# Mutating a nanobody against an XRE family regulator

The target is an XRE family transcriptional regulator from Microbacteriaceae.

Target sequence: MTITTAEQWTQYCRMLGENLSTARAARGLSQEQVARAAGLATFTYQKLEKGESNPGSPANPRLHTLVSLALVLNLELATMLPSAALAKA

Starting nanobody, numbered sequentially rather than by an antibody scheme: QLQLQESGPGLVKPSETLSLTCTVSGGSVDEDGLLFGWIRQPPGKGLEWIGHIIGAVVTQYNPSLENRVTISVDTSKNQFSLKLSSVTAADTAVYYCARSSLLGFLFGLFSYRGQGTLVTVSS

Here is the predicted structure of the unmutated complex.
Amino acid sequence: MTITTAEQWTQYCRMLGENLSTARAARGLSQEQVARAAGLATFTYQKLEKGESNPGSPANPRLHTLVSLALVLNLELATMLPSAALAKA
Amino acid sequence: QLQLQESGPGLVKPSETLSLTCTVSGGSVDEDGLLFGWIRQPPGKGLEWIGHIIGAVVTQYNPSLENRVTISVDTSKNQFSLKLSSVTAADTAVYYCARSSLLGFLFGLFSYRGQGTLVTVSS
């Protein structure tokens, strides 16, 4: 049984959102604080933590956004990105 | 015309707190997605990043200094500050305040710096 590429991407985006949420909580920051530091609207950041961009649409953040979040959260980008999907390539 | 101006005492006694202020004009100290920070150059050495504040909310400090450093913002005066406690002669340096974007910082670019102020730690 093979999950679809769309389902794999949705799962990847949720894992990314969980990584962001965990890193933010570890620093004691609110979603608003992280968003403002990264130059994002608060709603945009909140959707990223849920793995979404629009209702029913998985997130597709730009590289610039990912790098900015990694800096704000004091993470290596490779650590912030879900690693399990990349290991099976 | 963004301008950054350092101010504060040029002479600090050992064990005391070094305190500097940076006044920002031509821009806002609380602008989202920008960082304002402090760097220093000890005599005969290269530039050393001390720390910064991002979007006036998130602070990050050089791990070698973080137990002694506080950076804060006064948005009403459009200023940010450095306090470095328990100074020794090793803290003698030219101190610069600076502004960068997040990407600029990642690539080691502080495009906008003040003129710098010498702080000497001496009895």
């Amino acid at each position: 049984m093979t999950i679809t590429t769309a389902e794999q991407w949705t799962q990847y985006c949720r894992m990314l959102g969980e990584n962001l949420s965990t890193a933010r909580a570890a620093r004691g920051l609110s979603q608003e604080q992280v968003a403002r530091a990264a130059g994002l609207a608060t709603f945009t950041y909140q959707k990223l933590e849920k793995g979404e961009s629009n209702p029913g649409s998985p997130a597709n953040p730009r590289l610039h956004t990912l790098v900015s979040l990694a800096l704000v959260l004091n993470l290596e980008l490779a650590t912030m990105l879900p690693s399990a999907a990349l290991a099976k390539a | 015309q963004l301008q950054l101006q350092e101010s504060g005492p040029g002479l600090v006694k050992p064990s005391e707190t070094l305190s500097l202020t940076c006044t920002v004009s031509g821009g806002s100290v609380d602008e989202d997605g920008l960082l304002f920070g402090w760097i220093r150059q000890p005599p005969g050495k290269g530039l050393e990043w001390i720390g910064h504040i991002i979007g006036a909310v998130v602070t990050q400090y050089n791990p070698s200094l973080e137990n002694r450093v506080t950076i804060s913002v006064d948005t009403s005066k459009n200023q940010f500050s450095l306090k470095l406690s328990s100074v020794t002669a090793a803290d003698t340096a030219v101190y610069y305040c600076a502004r960068s974007s997040l990407l600029g910082f990642l690539f080691g670019l502080f495009s906008y710096r003040g003129q710098g102020t010498l702080v000497t730690v001496s009895s």

Every structure and binding outcome here is a computed prediction, and nothing has been measured.

## Contacts from CDR1 and CDR3

Trial 1. Binder D32 lies against target R36 and forms a salt bridge with it. Is predicted binding gained or reduced with D to I at position 32?

Result: Neither; it's essentially unchanged, so the starting design remains the incumbent, the best so far. I32 touches target R36 and G39. Binder D30 now pairs with R36, and the binder's G55 backbone hydrogen-bonds to it, which may offset the lost bridge.

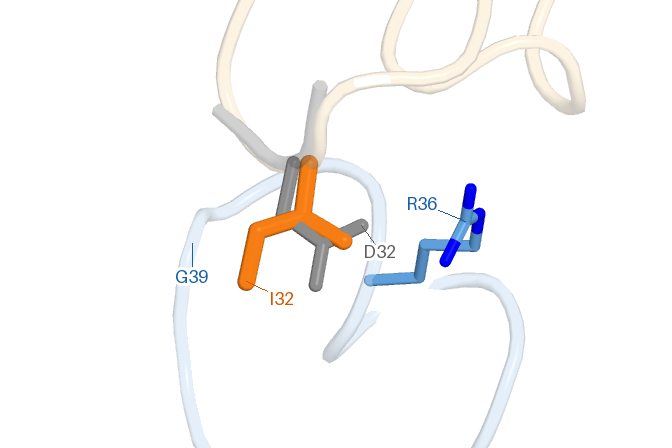
D to I at position 32, with the old side chain gray, the new one orange, and target R36 and G39 blue. Only one of the repeated predictions is pictured each time, with dashes for its possible hydrogen bonds; the description keeps to bonds found in a majority of the models.

Trial 2. Binder L102 nestles among target A38, S68, L71 and V72. Is modelled binding tighter or looser after L to I at position 102?

Result: Neither, really. I102 keeps all those partners except V72, so a similar hydrophobic side chain seems to suffice.

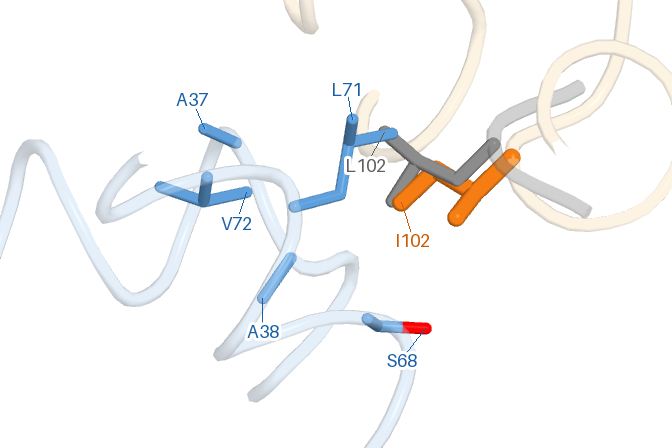
L to I at position 102, with target A37, A38, S68, L71 and V72.

Trial 3. Binder L106 only grazes target V67. Does L to I at position 106 make a better or a worse predicted binder?

Result: Neither; it stays comparable. I106 reaches target L71 while binder V58 leaves target A37, possibly an even trade.

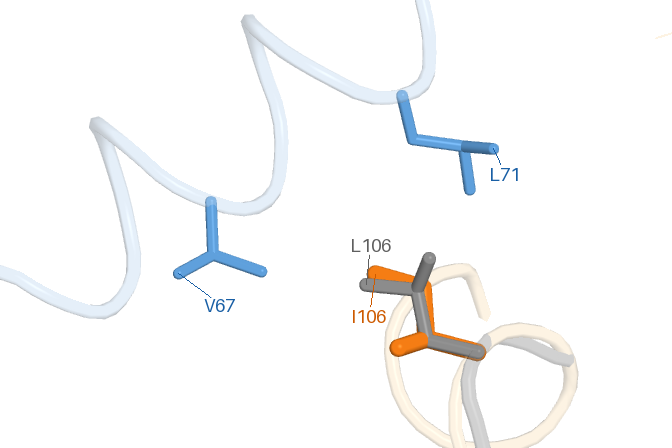
L to I at position 106, with target V67 and L71.

## CDR2 and neighbouring CDR1

Trial 4. Binder T59, in CDR2, has no consistent target partner. Is predicted binding gained or reduced with T to G at position 59?

Result: Greatly reduced. The nanobody can no longer be placed reliably. Contacts don't explain this, though glycine may loosen the strand that presents binder V58 and Q60 to the target.

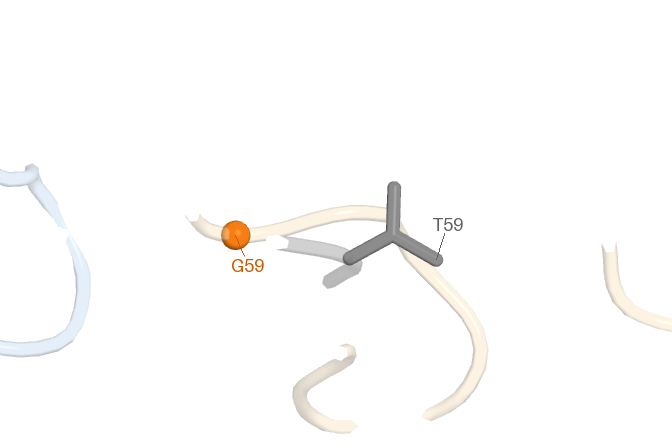
T to G at position 59, with no target residue close enough to draw.

Trial 5. Binder I54 rests on target A37. Should we expect tighter or looser binding after I to E at position 54?

Result: Far looser, with no dependable binding mode predicted. Alanine's methyl group offers a carboxylate no partner, so burying the charge is probably costly.

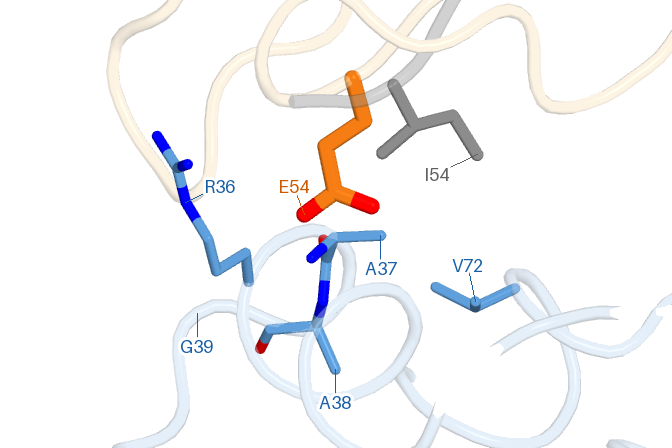
I to E at position 54, overlaid on the incumbent's pose, with target R36, A37, A38, G39 and V72.

Trial 6. Binder D30, in CDR1, just brushes target R36. Is the nanobody predicted to bind better or worse with D to N at position 30?

Result: Neither; it stays comparable. N30 makes no lasting contact, and binder V58 loses target A37. The negative charge at position 30 appears dispensable.

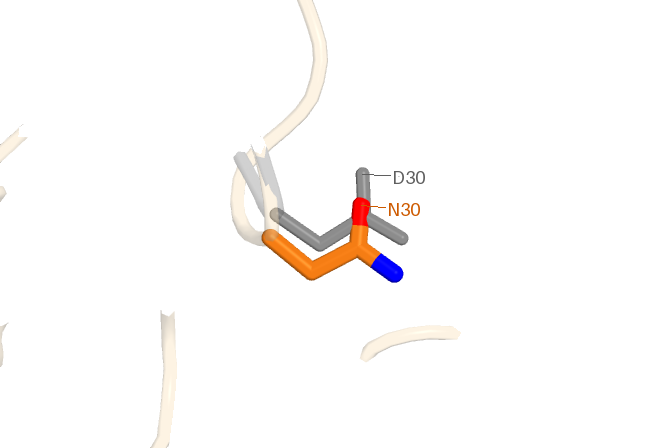
D to N at position 30, with no target residue near enough to show.

Trial 7. Binder D32 holds its salt bridge to target R36 in the incumbent. Is computed binding gained or reduced with D to W at position 32?

Result: Neither; it's about the same. W32 lies against target R36 and L40, suggesting that packing can substitute for the charge pair.

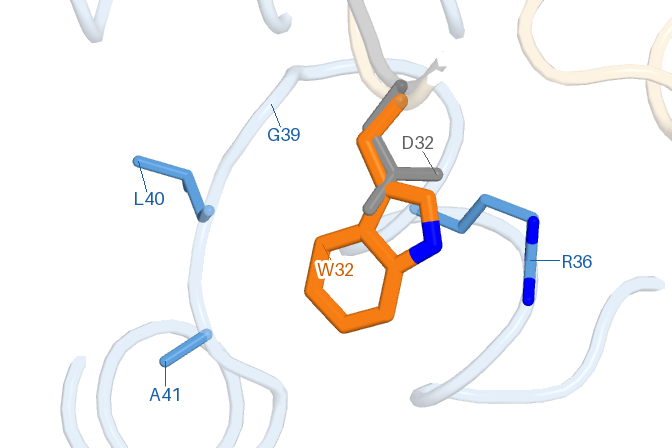
D to W at position 32, with target R36, G39, L40 and A41.

Trial 8. Binder G33 hydrogen-bonds to target R36, backbone to backbone. Is predicted binding tighter or looser after G to E at position 33?

Result: Much looser, and no convincing complex emerges. Two backbones this close probably leave little room for a side chain, especially a charged one.

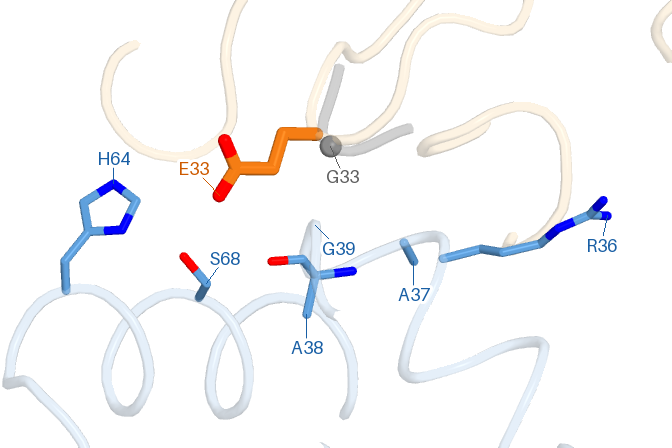
G to E at position 33, with target R36 through G39, H64 and S68.

## The CDR3 loop

Trial 9. Binder L102 contacts target A38, S68, L71 and V72. Would you expect a better or a worse binder from L to F at position 102?

Result: A worse predicted binder, with an uncertain placement. The aromatic ring may be too bulky for a site that accepts leucine and isoleucine.

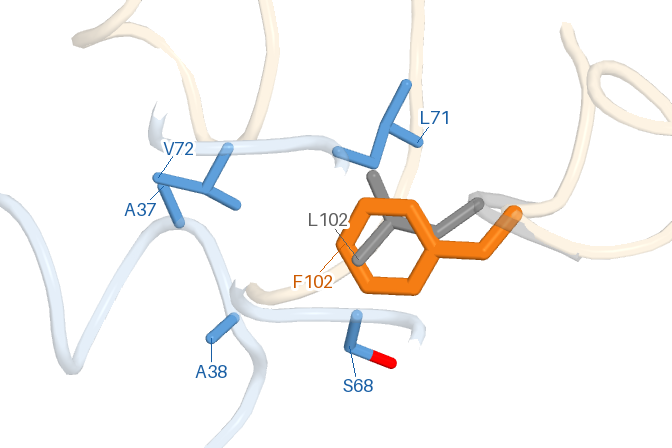
L to F at position 102, with target A37, A38, S68, L71 and V72.

Trial 10. At that same site, is predicted binding gained or reduced with L to P at position 102?

Result: Neither; it holds about level. P102 keeps target S68 and L71 but gives up A38 and V72. The site seems to forgive a smaller residue more readily than a larger one.

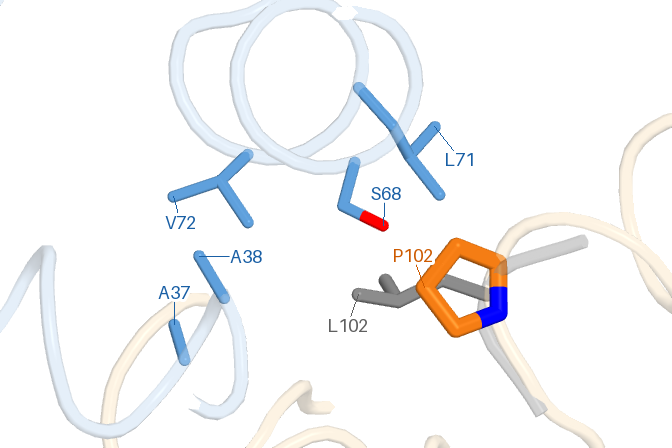
L to P at position 102, with target A37, A38, S68, L71 and V72.

Trial 11. Binder L103 leans on target H64 and V67. Is modelled binding tighter or looser after L to S at position 103?

Result: Neither, really. S103 only skims target H64, so the leucine's hydrophobic contacts apparently contribute little.

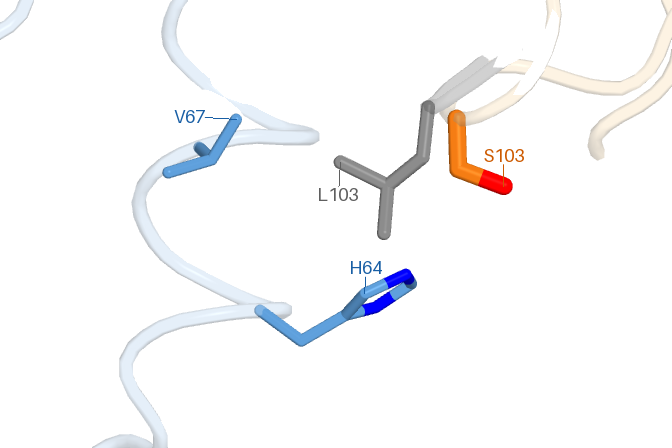
L to S at position 103, with target H64 and V67.

Trial 12. Binder G104 makes no regular contact with the target. Does G to E at position 104 give a better or a worse predicted binder?

Result: Neither; it stays comparable, although binder V58 loses target A37 and binder F105 loses target L71. E104 finds no partner either, so its charge probably stays in water.

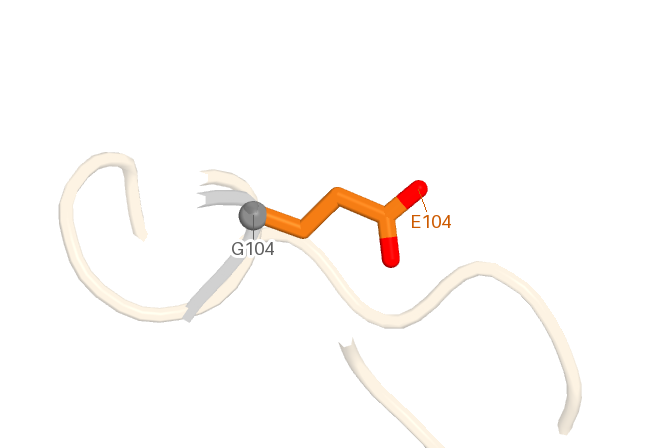
G to E at position 104, with no target residue within drawing range.

## The loops around target R36

Trial 13. Binder G33 shares a backbone hydrogen bond with target R36. Is predicted binding gained or reduced with G to D at position 33?

Result: Sharply reduced, leaving no trustworthy bound arrangement. Although shorter than glutamate, aspartate likely brings the same problem of charge in a cramped spot.

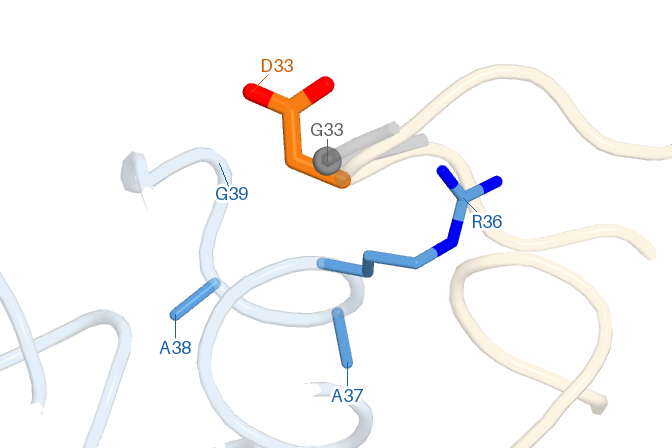
G to D at position 33, with target R36, A37, A38 and G39.

Trial 14. Binder D30 has only a glancing contact with target R36. Should we expect tighter or looser binding after D to K at position 30?

Result: Neither, really. K30 also grazes target R36, while binder V58 and F105 lose target A37 and L71 respectively. Tolerance of a reversed charge suggests that position 30 is peripheral.

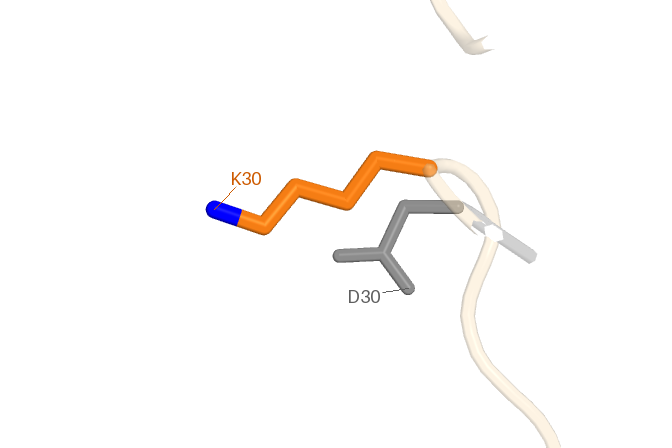
D to K at position 30, with no target residue close enough to appear.

Trial 15. Binder G55, in CDR2, has no persistent target contact. Does G to A at position 55 make a better or a worse predicted binder?

Result: A far better one, which becomes the incumbent. A55 sits against target R36 and A37, while binder V58 loses A37. The added methyl may fill a small gap beside the helix, and replacing glycine may also steady the loop.

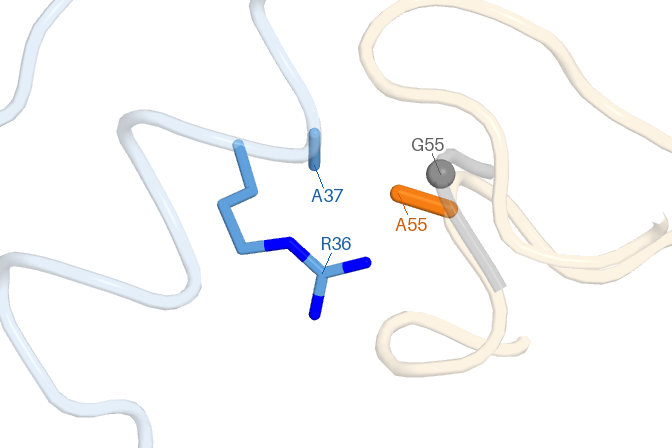
G to A at position 55, with target R36 and A37.

Trial 16. In the incumbent carrying A55, binder G33 still bonds to the backbone of target R36. Is predicted binding gained or reduced with G to Y at position 33?

Result: Reduced, so glycine stays. Y33 keeps the backbone bond, touches target A38, G39 and H64, and hydrogen-bonds to H64. However, binder L102 loses target A38, suggesting that the ring gains its contacts by crowding the existing fit.

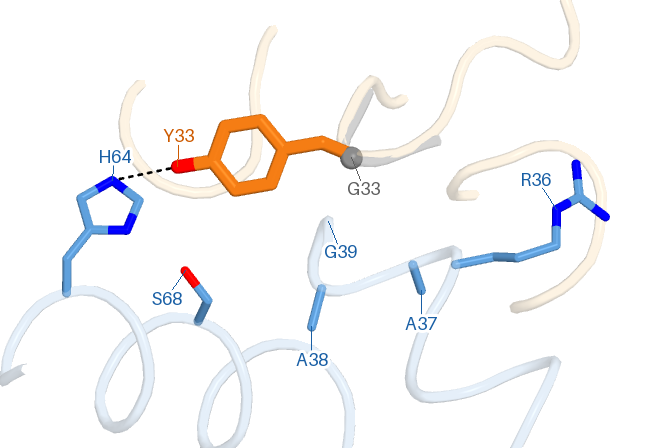
G to Y at position 33, with target R36 through G39, H64 and S68.

Trial 17. Binder V57, in CDR2, rests against target Q33. Is modelled binding tighter or looser after V to I at position 57?

Result: Tighter, and the mutation joins A55 in the incumbent. I57 keeps target Q33 and reaches R36, which binder A55 now relinquishes. The longer side chain probably covers the nonpolar stems of these polar residues better.

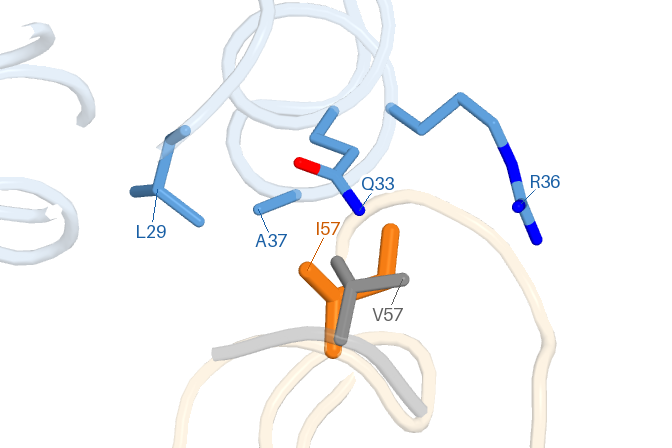
V to I at position 57, with target L29, Q33, R36 and A37.

## The whole interface

The best design overall combines G to A at position 55 with V to I at position 57. It is predicted to bind far better than the start, with moderate confidence in the modelled interface.

Final sequence: QLQLQESGPGLVKPSETLSLTCTVSGGSVDEDGLLFGWIRQPPGKGLEWIGHIIAAIVTQYNPSLENRVTISVDTSKNQFSLKLSSVTAADTAVYYCARSSLLGFLFGLFSYRGQGTLVTVSS

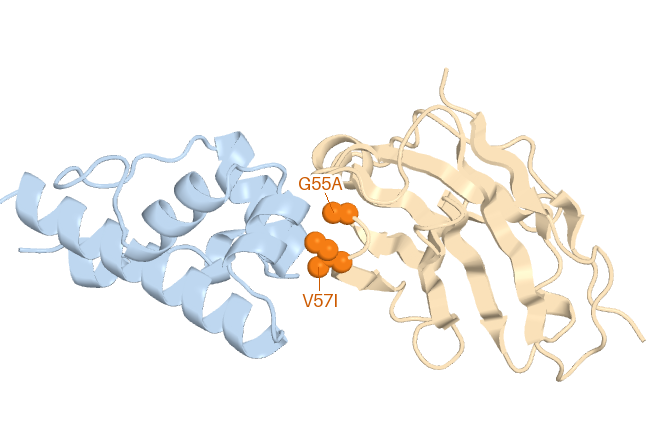
The final complex, target pale blue and binder pale orange, with the mutated side chains A55 and I57 as orange spheres.

What does this target want from a binder? The predictions favor nonpolar CDR2 side chains beside the target helix bearing Q33, R36 and A37: isoleucine at binder positions 54 and 57, and alanine at 55. They also favor glycine at 33, whose backbone bonds to target R36.

On the target's S68, L71 and V72 patch, they favor a compact nonpolar residue at binder position 102, where leucine, isoleucine and proline fare alike. Binder Q60 bonds to the backbone of target L71 and V72, binder F105 covers target L71, and binder V58 meets target L29, though no trial mutates these. Binder positions 30, 32, 103, 104 and 106 tolerate the single mutations tried, without gain.

In the binder, the predictions argue against acidic residues or tyrosine at 33, glutamate at 54, phenylalanine at 102, and glycine at 59, even though threonine there has no consistent target contact.